# Side-chain replacements in a minibinder against a bacterial cyclic nucleotide-binding domain protein

An arginine stands out at the edge of a largely hydrophobic site on the target, a bacterial cyclic nucleotide-binding domain-containing protein. A 77-residue minibinder meets this site with two helices. Every structure and outcome described here is a computational prediction, not a measurement.

Target sequence: MKKLEFKSGQYIFKAGDKGEDLFLLMNGDVGVFLPTNDTKEPNFKVGVNEVFGEMGVIEDKPRMASIRCMSDATVMALSKSEFDIRVEKADPFIRALLRILSQTVRNLQDKK

Starting binder: GIEELRQEYLNAVLALLSQILYAIFMKEILEKEEEASGTEAAKQKREAFEAEQLIILIEYWKRLQSLKARLDVLEAQ

Predicted complex (target, then binder):
Amino acid sequence: MKKLEFKSGQYIFKAGDKGEDLFLLMNGDVGVFLPTNDTKEPNFKVGVNEVFGEMGVIEDKPRMASIRCMSDATVMALSKSEFDIRVEKADPFIRALLRILSQTVRNLQDKK
Amino acid sequence: GIEELRQEYLNAVLALLSQILYAIFMKEILEKEEEASGTEAAKQKREAFEAEQLIILIEYWKRLQSLKARLDVLEAQ
Repeated sequence: MKKLEFKSGQYIFKAGDKGEDLFLLMNGDVGVFLPTNDTKEPNFKVGVNEVFGEMGVIEDKPRMASIRCMSDATVMALSKSEFDIRVEKADPFIRALLRILSQTVRNLQDKK
Repeated sequence: GIEELRQEYLNAVLALLSQILYAIFMKEILEKEEEASGTEAAKQKREAFEAEQLIILIEYWKRLQSLKARLDVLEAQ
């Protein structure tokens, strides 16, 4: 797990990027920009203590949105491999929930 | 309708997943703080966080099962 510091205007990742890192916003103002957004205003904001980039854990697909810092920001970064190790060490109840819920999301996204 | 209930169920699943991911991240942060400080206060903070998270996750799970039951009834029609 790494602590990363970003300056205002920097991208944590961009739509289309390959990556499976998960992030937790510790401090700062961070915006979510969909590929169709050609404005300077984010479609959504990431809340402090909110996890983002989690779809890399659930799906093996490129980033679906760009994440840009709207102020100086601090995030914690966790790779998929590090995340998997921590899941193995977690409470058995949490491991069971994560497994069930991950499969549920995949099933729902494959249905019409 | 049934489509609204399906969306509500998906949103609840994603919310629980998000809460689980938050709990994993924060547990690691609190463990590193405890290791660095070595204080009883840091240990108690981590233990209280873990206990609170299990209660929250159980409550989310119960709500999720209620939504699933309602959806199963409608889909059987």

The variants form a ranked series, each made from and compared with the best design so far.

## Tryptophan 61 to lysine

Binder Trp61, on the second helix, rests against target Leu97 and Ile100. Lysine here is predicted to diminish binding. The binder can no longer be placed reliably, probably because a flexible, charged side chain covers this nonpolar patch poorly.

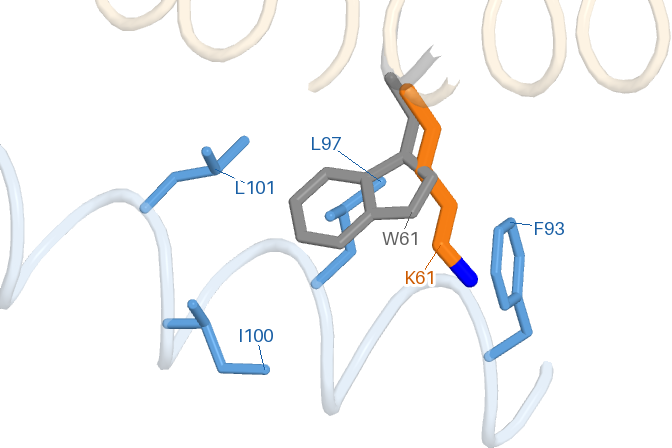
Tryptophan 61 (gray) to lysine (orange), with target Phe93, Leu97, Ile100 and Leu101 (blue). In every panel, a dashed line is a polar contact in that particular model; the description keeps to bonds found in a majority of the models.

## Leucine 21 to arginine

On the first helix, binder Leu21 touches target Val51, Glu54 and Phe83. Arginine leaves predicted binding about the same, so leucine stays. The new side chain still meets Val51 and Phe83, suggesting that its hydrocarbon stem can stand in for leucine.

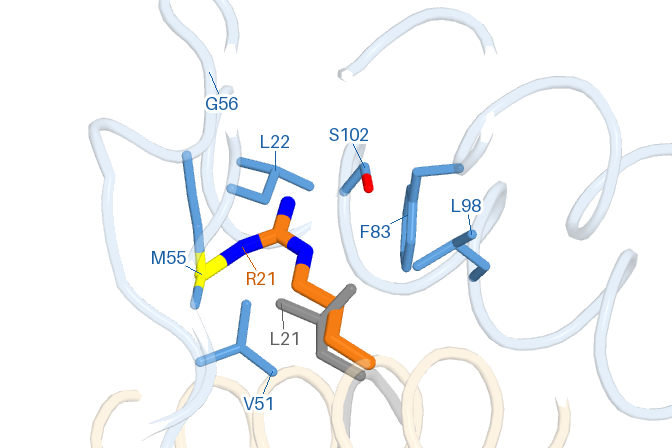
Leucine 21 to arginine, with target residues including Val51, Met55 and Phe83.

## Tyrosine 9 to valine

Binder Tyr9, early in the first helix, lies against target Thr104 and Leu108. Valine gives a predicted loss. The modelled arrangement becomes uncertain, perhaps because valine lacks the ring's reach and is less suited to a helix.

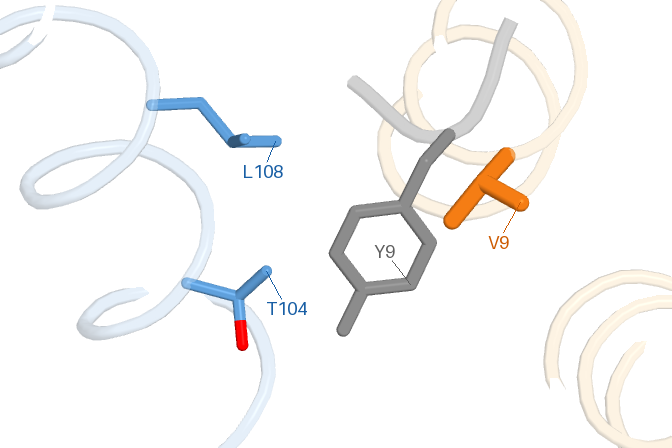
Tyrosine 9 to valine, with target Thr104 and Leu108.

## Isoleucine 58 to alanine

Binder Ile58, on the second helix, contacts target Phe93. Alanine is predicted to boost binding greatly and is carried forward. It still touches Phe93, and binder Ile24 gains target Ile94, although binder Leu10 and Leu14 lose target Leu108 and Val105, respectively. A small, helix-favoring residue may let the binder settle more comfortably against the aromatic ring.

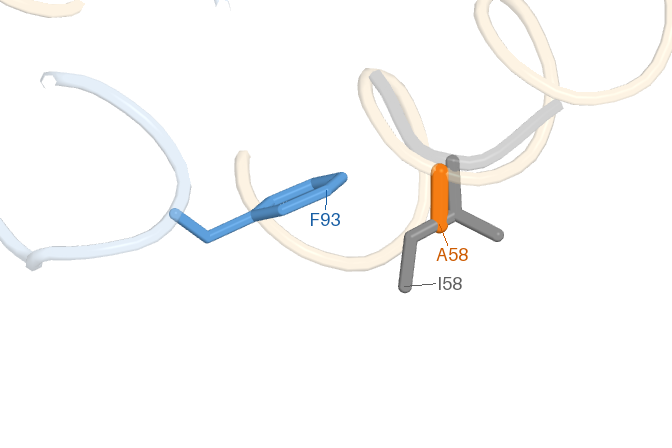
Isoleucine 58 to alanine, beside target Phe93.

## Leucine 54 to tyrosine

One turn earlier, binder Leu54 sits against target Asp91 and Ile94. The result with tyrosine is a large predicted loss. It finds no stable contact, binder Ile24 and Leu57 part from target Ile94, and binder Ala58 leaves target Phe93. The ring seems too bulky for this spot.

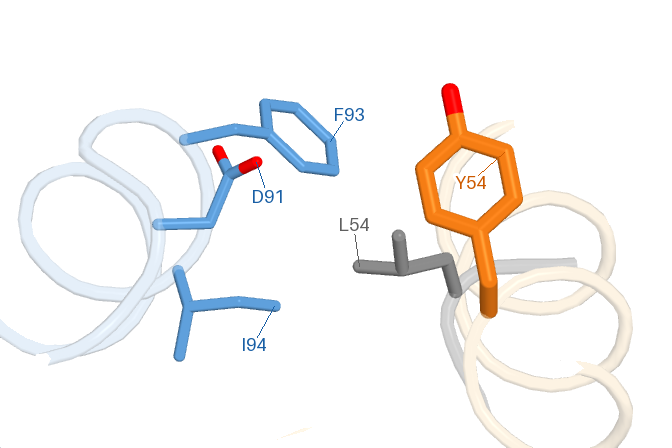
Leucine 54 to tyrosine, with target Asp91, Phe93 and Ile94.

## Phenylalanine 25 to arginine

Binder Phe25, on the first helix, nestles among target Met1 and the strand residues Leu22, Phe23, Leu24, Val51, Met76 and Leu78. Arginine is predicted to diminish binding sharply. No dependable model of the complex emerges, plausibly because burying a charge in this hydrophobic pocket is costly.

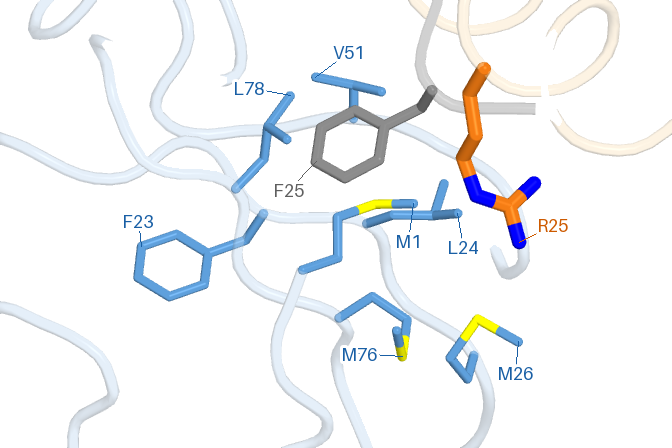
Phenylalanine 25 to arginine, with target residues including Leu24, Val51, Met76 and Leu78.

## Leucine 54 to phenylalanine

This trial puts phenylalanine in place of binder Leu54, the neighbor of target Asp91 and Ile94. A large predicted loss follows. Like tyrosine, it makes no lasting contact and disrupts nearby packing on target Phe93 and Ile94. The shared ring, more than tyrosine's hydroxyl, is therefore the likely problem.

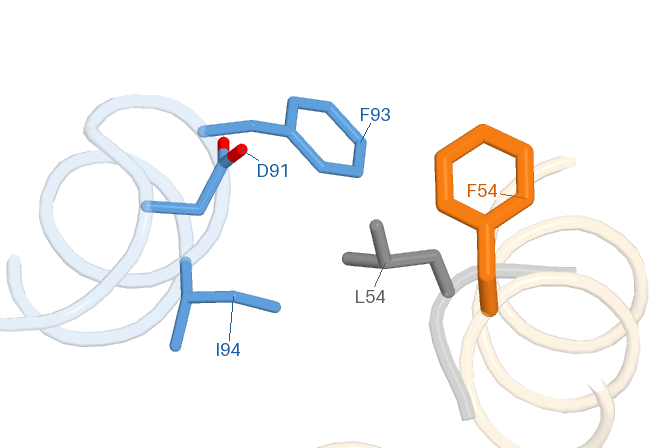
Leucine 54 to phenylalanine, with target Asp91, Phe93 and Ile94.

## Leucine 21 to alanine

Binder Leu21, in contact with target Val51, Glu54 and Phe83, is shortened to alanine. This brings a predicted gain and is retained alongside Ala58. Alanine touches only Glu54, but binder Tyr9 and Leu10 pick up target Leu108, and binder Val13 picks up target Leu101. Less bulk than either leucine or arginine may help the rest of the helix lie against the target.

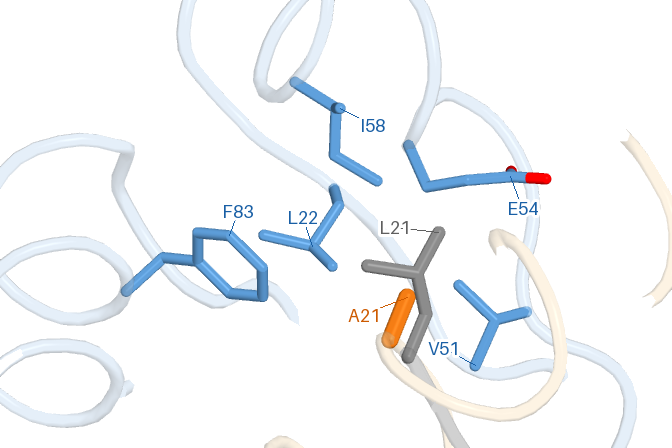
Leucine 21 to alanine, with target residues including Val51, Glu54 and Phe83.

## Phenylalanine 25 to leucine

Binder Phe25 occupies the pocket on the target's strands, now also touching target Ala77. With leucine, predicted binding is essentially unchanged, and phenylalanine remains. Leucine reaches only target Leu22, Leu24 and Leu78, so hydrophobic character appears to matter more here than an aromatic ring.

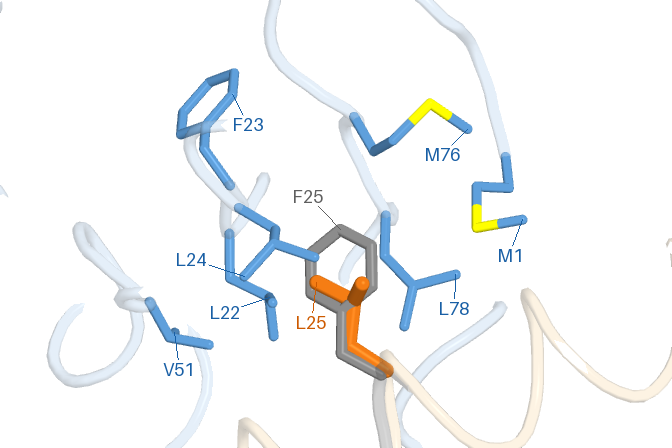
Phenylalanine 25 to leucine, with target residues including Leu22, Leu24 and Leu78.

## Glutamine 7 to glutamate

Near the start of the first helix, binder Gln7 just grazes target Lys112. Glutamate yields no clear predicted gain or loss and is not adopted. It forms no persistent contact despite the opposite charge nearby, perhaps because both side chains stay mobile in water.

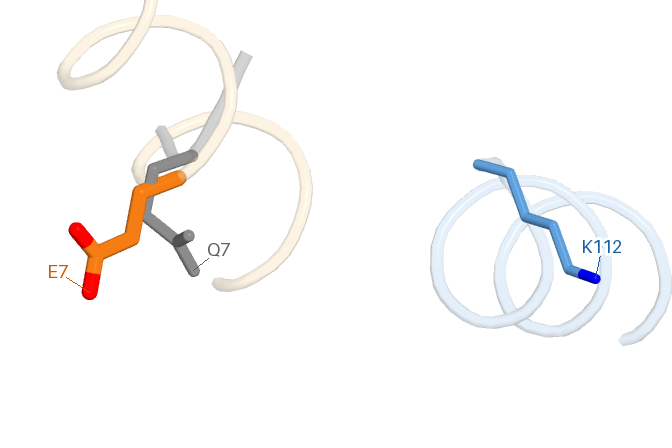
Glutamine 7 to glutamate, with target Lys112.

## Glutamate 28 to aspartate

Binder Glu28, on the first helix, touches target Met1, forms a salt bridge with target Arg86 and lies near the like charge of target Glu82. Aspartate is predicted to be about neutral and is set aside. It keeps the packing and the bridge without approaching Glu82, so the two acids seem interchangeable.

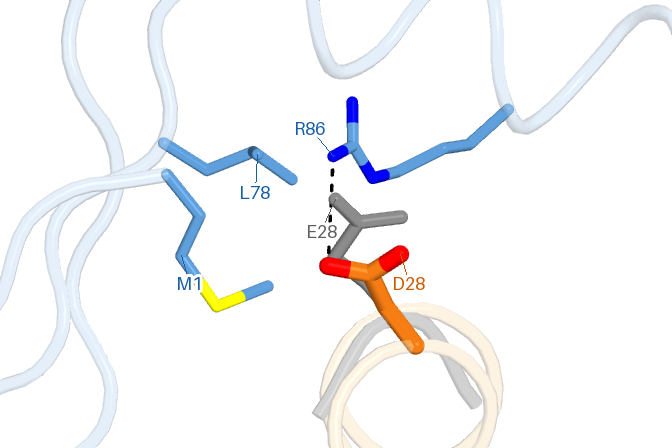
Glutamate 28 to aspartate, with target Met1, Leu78 and Arg86.

## Phenylalanine 25 to methionine

Methionine replaces binder Phe25 in the pocket around target Leu24, Val51 and Leu78. Predicted binding holds level, and the best design so far keeps phenylalanine. Methionine preserves the ring's contacts except target Met1 and Ala77, consistent with a pocket that accepts varied nonpolar shapes.

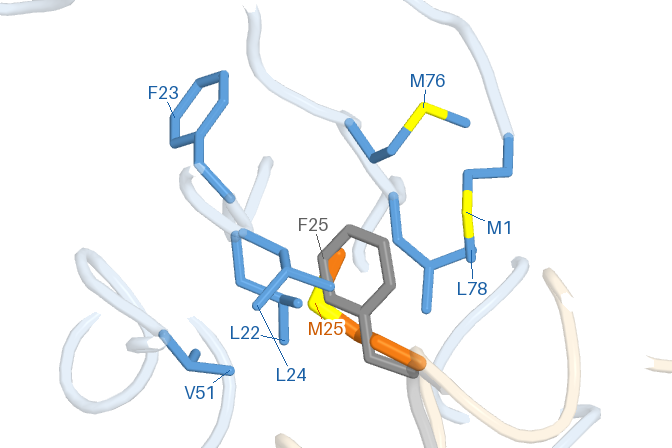
Phenylalanine 25 to methionine, with target residues including Leu24, Val51, Met76 and Leu78.

## Glutamate 28 to alanine

Binder Glu28, which touches target Met1 and pairs with target Arg86 near Glu82, becomes alanine. The replacement is predicted to boost binding and is kept. Alanine still contacts Met1 and Arg86, without a salt bridge. Relief from Glu82 is an incomplete explanation, since aspartate also avoids it. Alanine may additionally spare the cost of partly burying an acid.

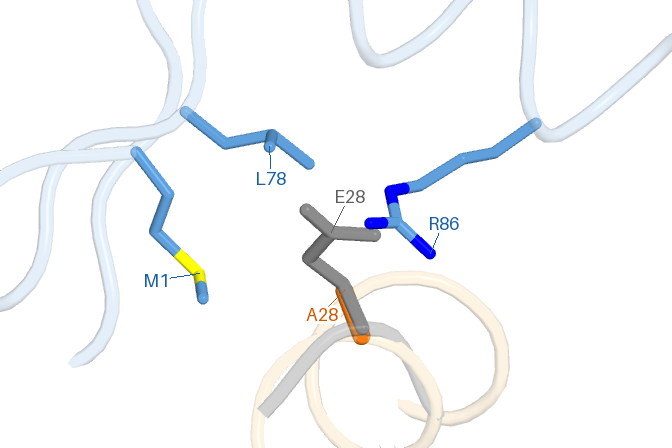
Glutamate 28 to alanine, with target Met1, Leu78 and Arg86.

## Leucine 64 to isoleucine

Binder Leu64, on the second helix, only brushes target Leu101. Isoleucine makes little difference to predicted binding, leaving the best design so far unchanged. Its contact is equally faint, which may explain the tolerance, although binder Trp61 now reaches target Phe93.

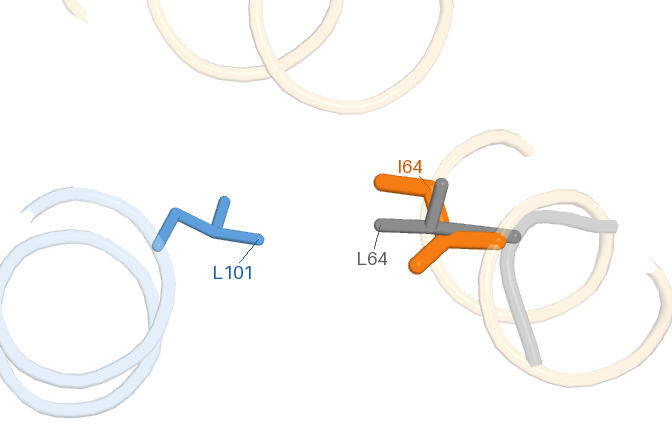
Leucine 64 to isoleucine, with target Leu101.

## Glutamate 31 to tryptophan

Late in the first helix, binder Glu31 forms a salt bridge with target Arg86. Tryptophan produces a predicted loss. The ring finds no steady partner, and binder Ile24 also loses contact with Arg86. A distant new bridge from binder Glu75 to target Lys111 apparently cannot compensate for the broken one.

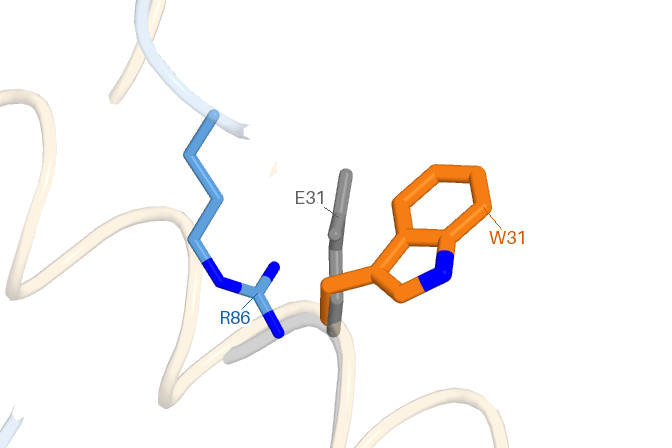
Glutamate 31 to tryptophan, with target Arg86.

## Leucine 16 to glycine and leucine 64 to isoleucine

Binder Leu16, on the first helix, presses against target Leu101, which binder Leu64 only skims. Replacing them with glycine and isoleucine, respectively, gives a predicted gain, and both are kept.

Gly16 scarcely meets Leu101, but binder Ile64 and Trp61 now pack against it. Binder Leu17 also gains target Ser102, and binder Leu57 gains target Leu97. Removing a side chain may let the second helix approach more closely. Isoleucine alone is neutral and glycine is not tested alone, so the gain could reflect either glycine or the combination.

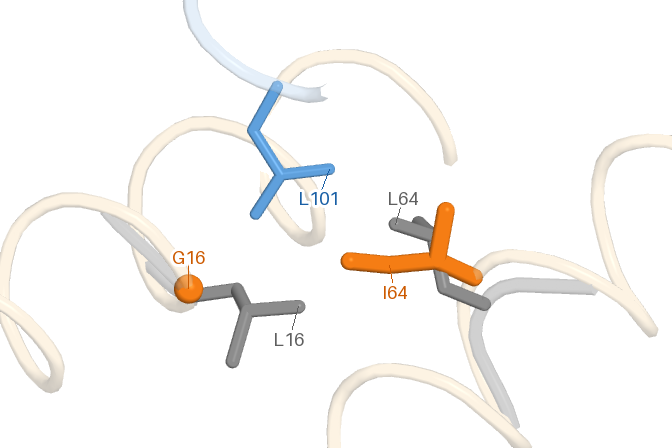
Leucine 16 to glycine and leucine 64 to isoleucine, with target Leu101.

## The resulting design

The best design overall combines leucine 16 to glycine, leucine 21 to alanine, glutamate 28 to alanine, isoleucine 58 to alanine and leucine 64 to isoleucine. It shows a large predicted gain over the start, and its interface is modelled with confidence.

Final binder: GIEELRQEYLNAVLAGLSQIAYAIFMKAILEKEEEASGTEAAKQKREAFEAEQLIILAEYWKRIQSLKARLDVLEAQ

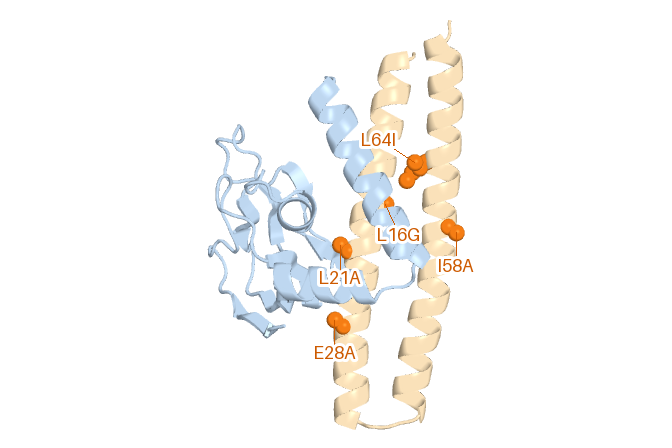
The final complex, with the target in pale blue, the binder in pale orange and side chains that differ from the start as orange spheres.

## What this target wants from a binder

The predictions favor an extended hydrophobic face. On the binder's first helix, Tyr9, Val13, Leu17, Ile20 and Ile24 follow the target's helices, while position 25 fills the pocket on its strands. Phenylalanine, leucine and methionine all serve there. On the second helix, leucine suits position 54 against target Ile94, and tryptophan suits position 61 over target Leu97 and Ile100.

Between these anchors, the predictions favor small residues: alanine at binder positions 21, 28 and 58, and glycine at 16 when paired with isoleucine at 64. The value of charge depends on its position. Target Arg86 is well served by glutamate at binder position 31, whereas alanine outranks both acids at 28.

The binder replacements to avoid, according to the predictions, are arginine at 25, lysine at 61, an aromatic ring at 54, valine at 9 and tryptophan at 31.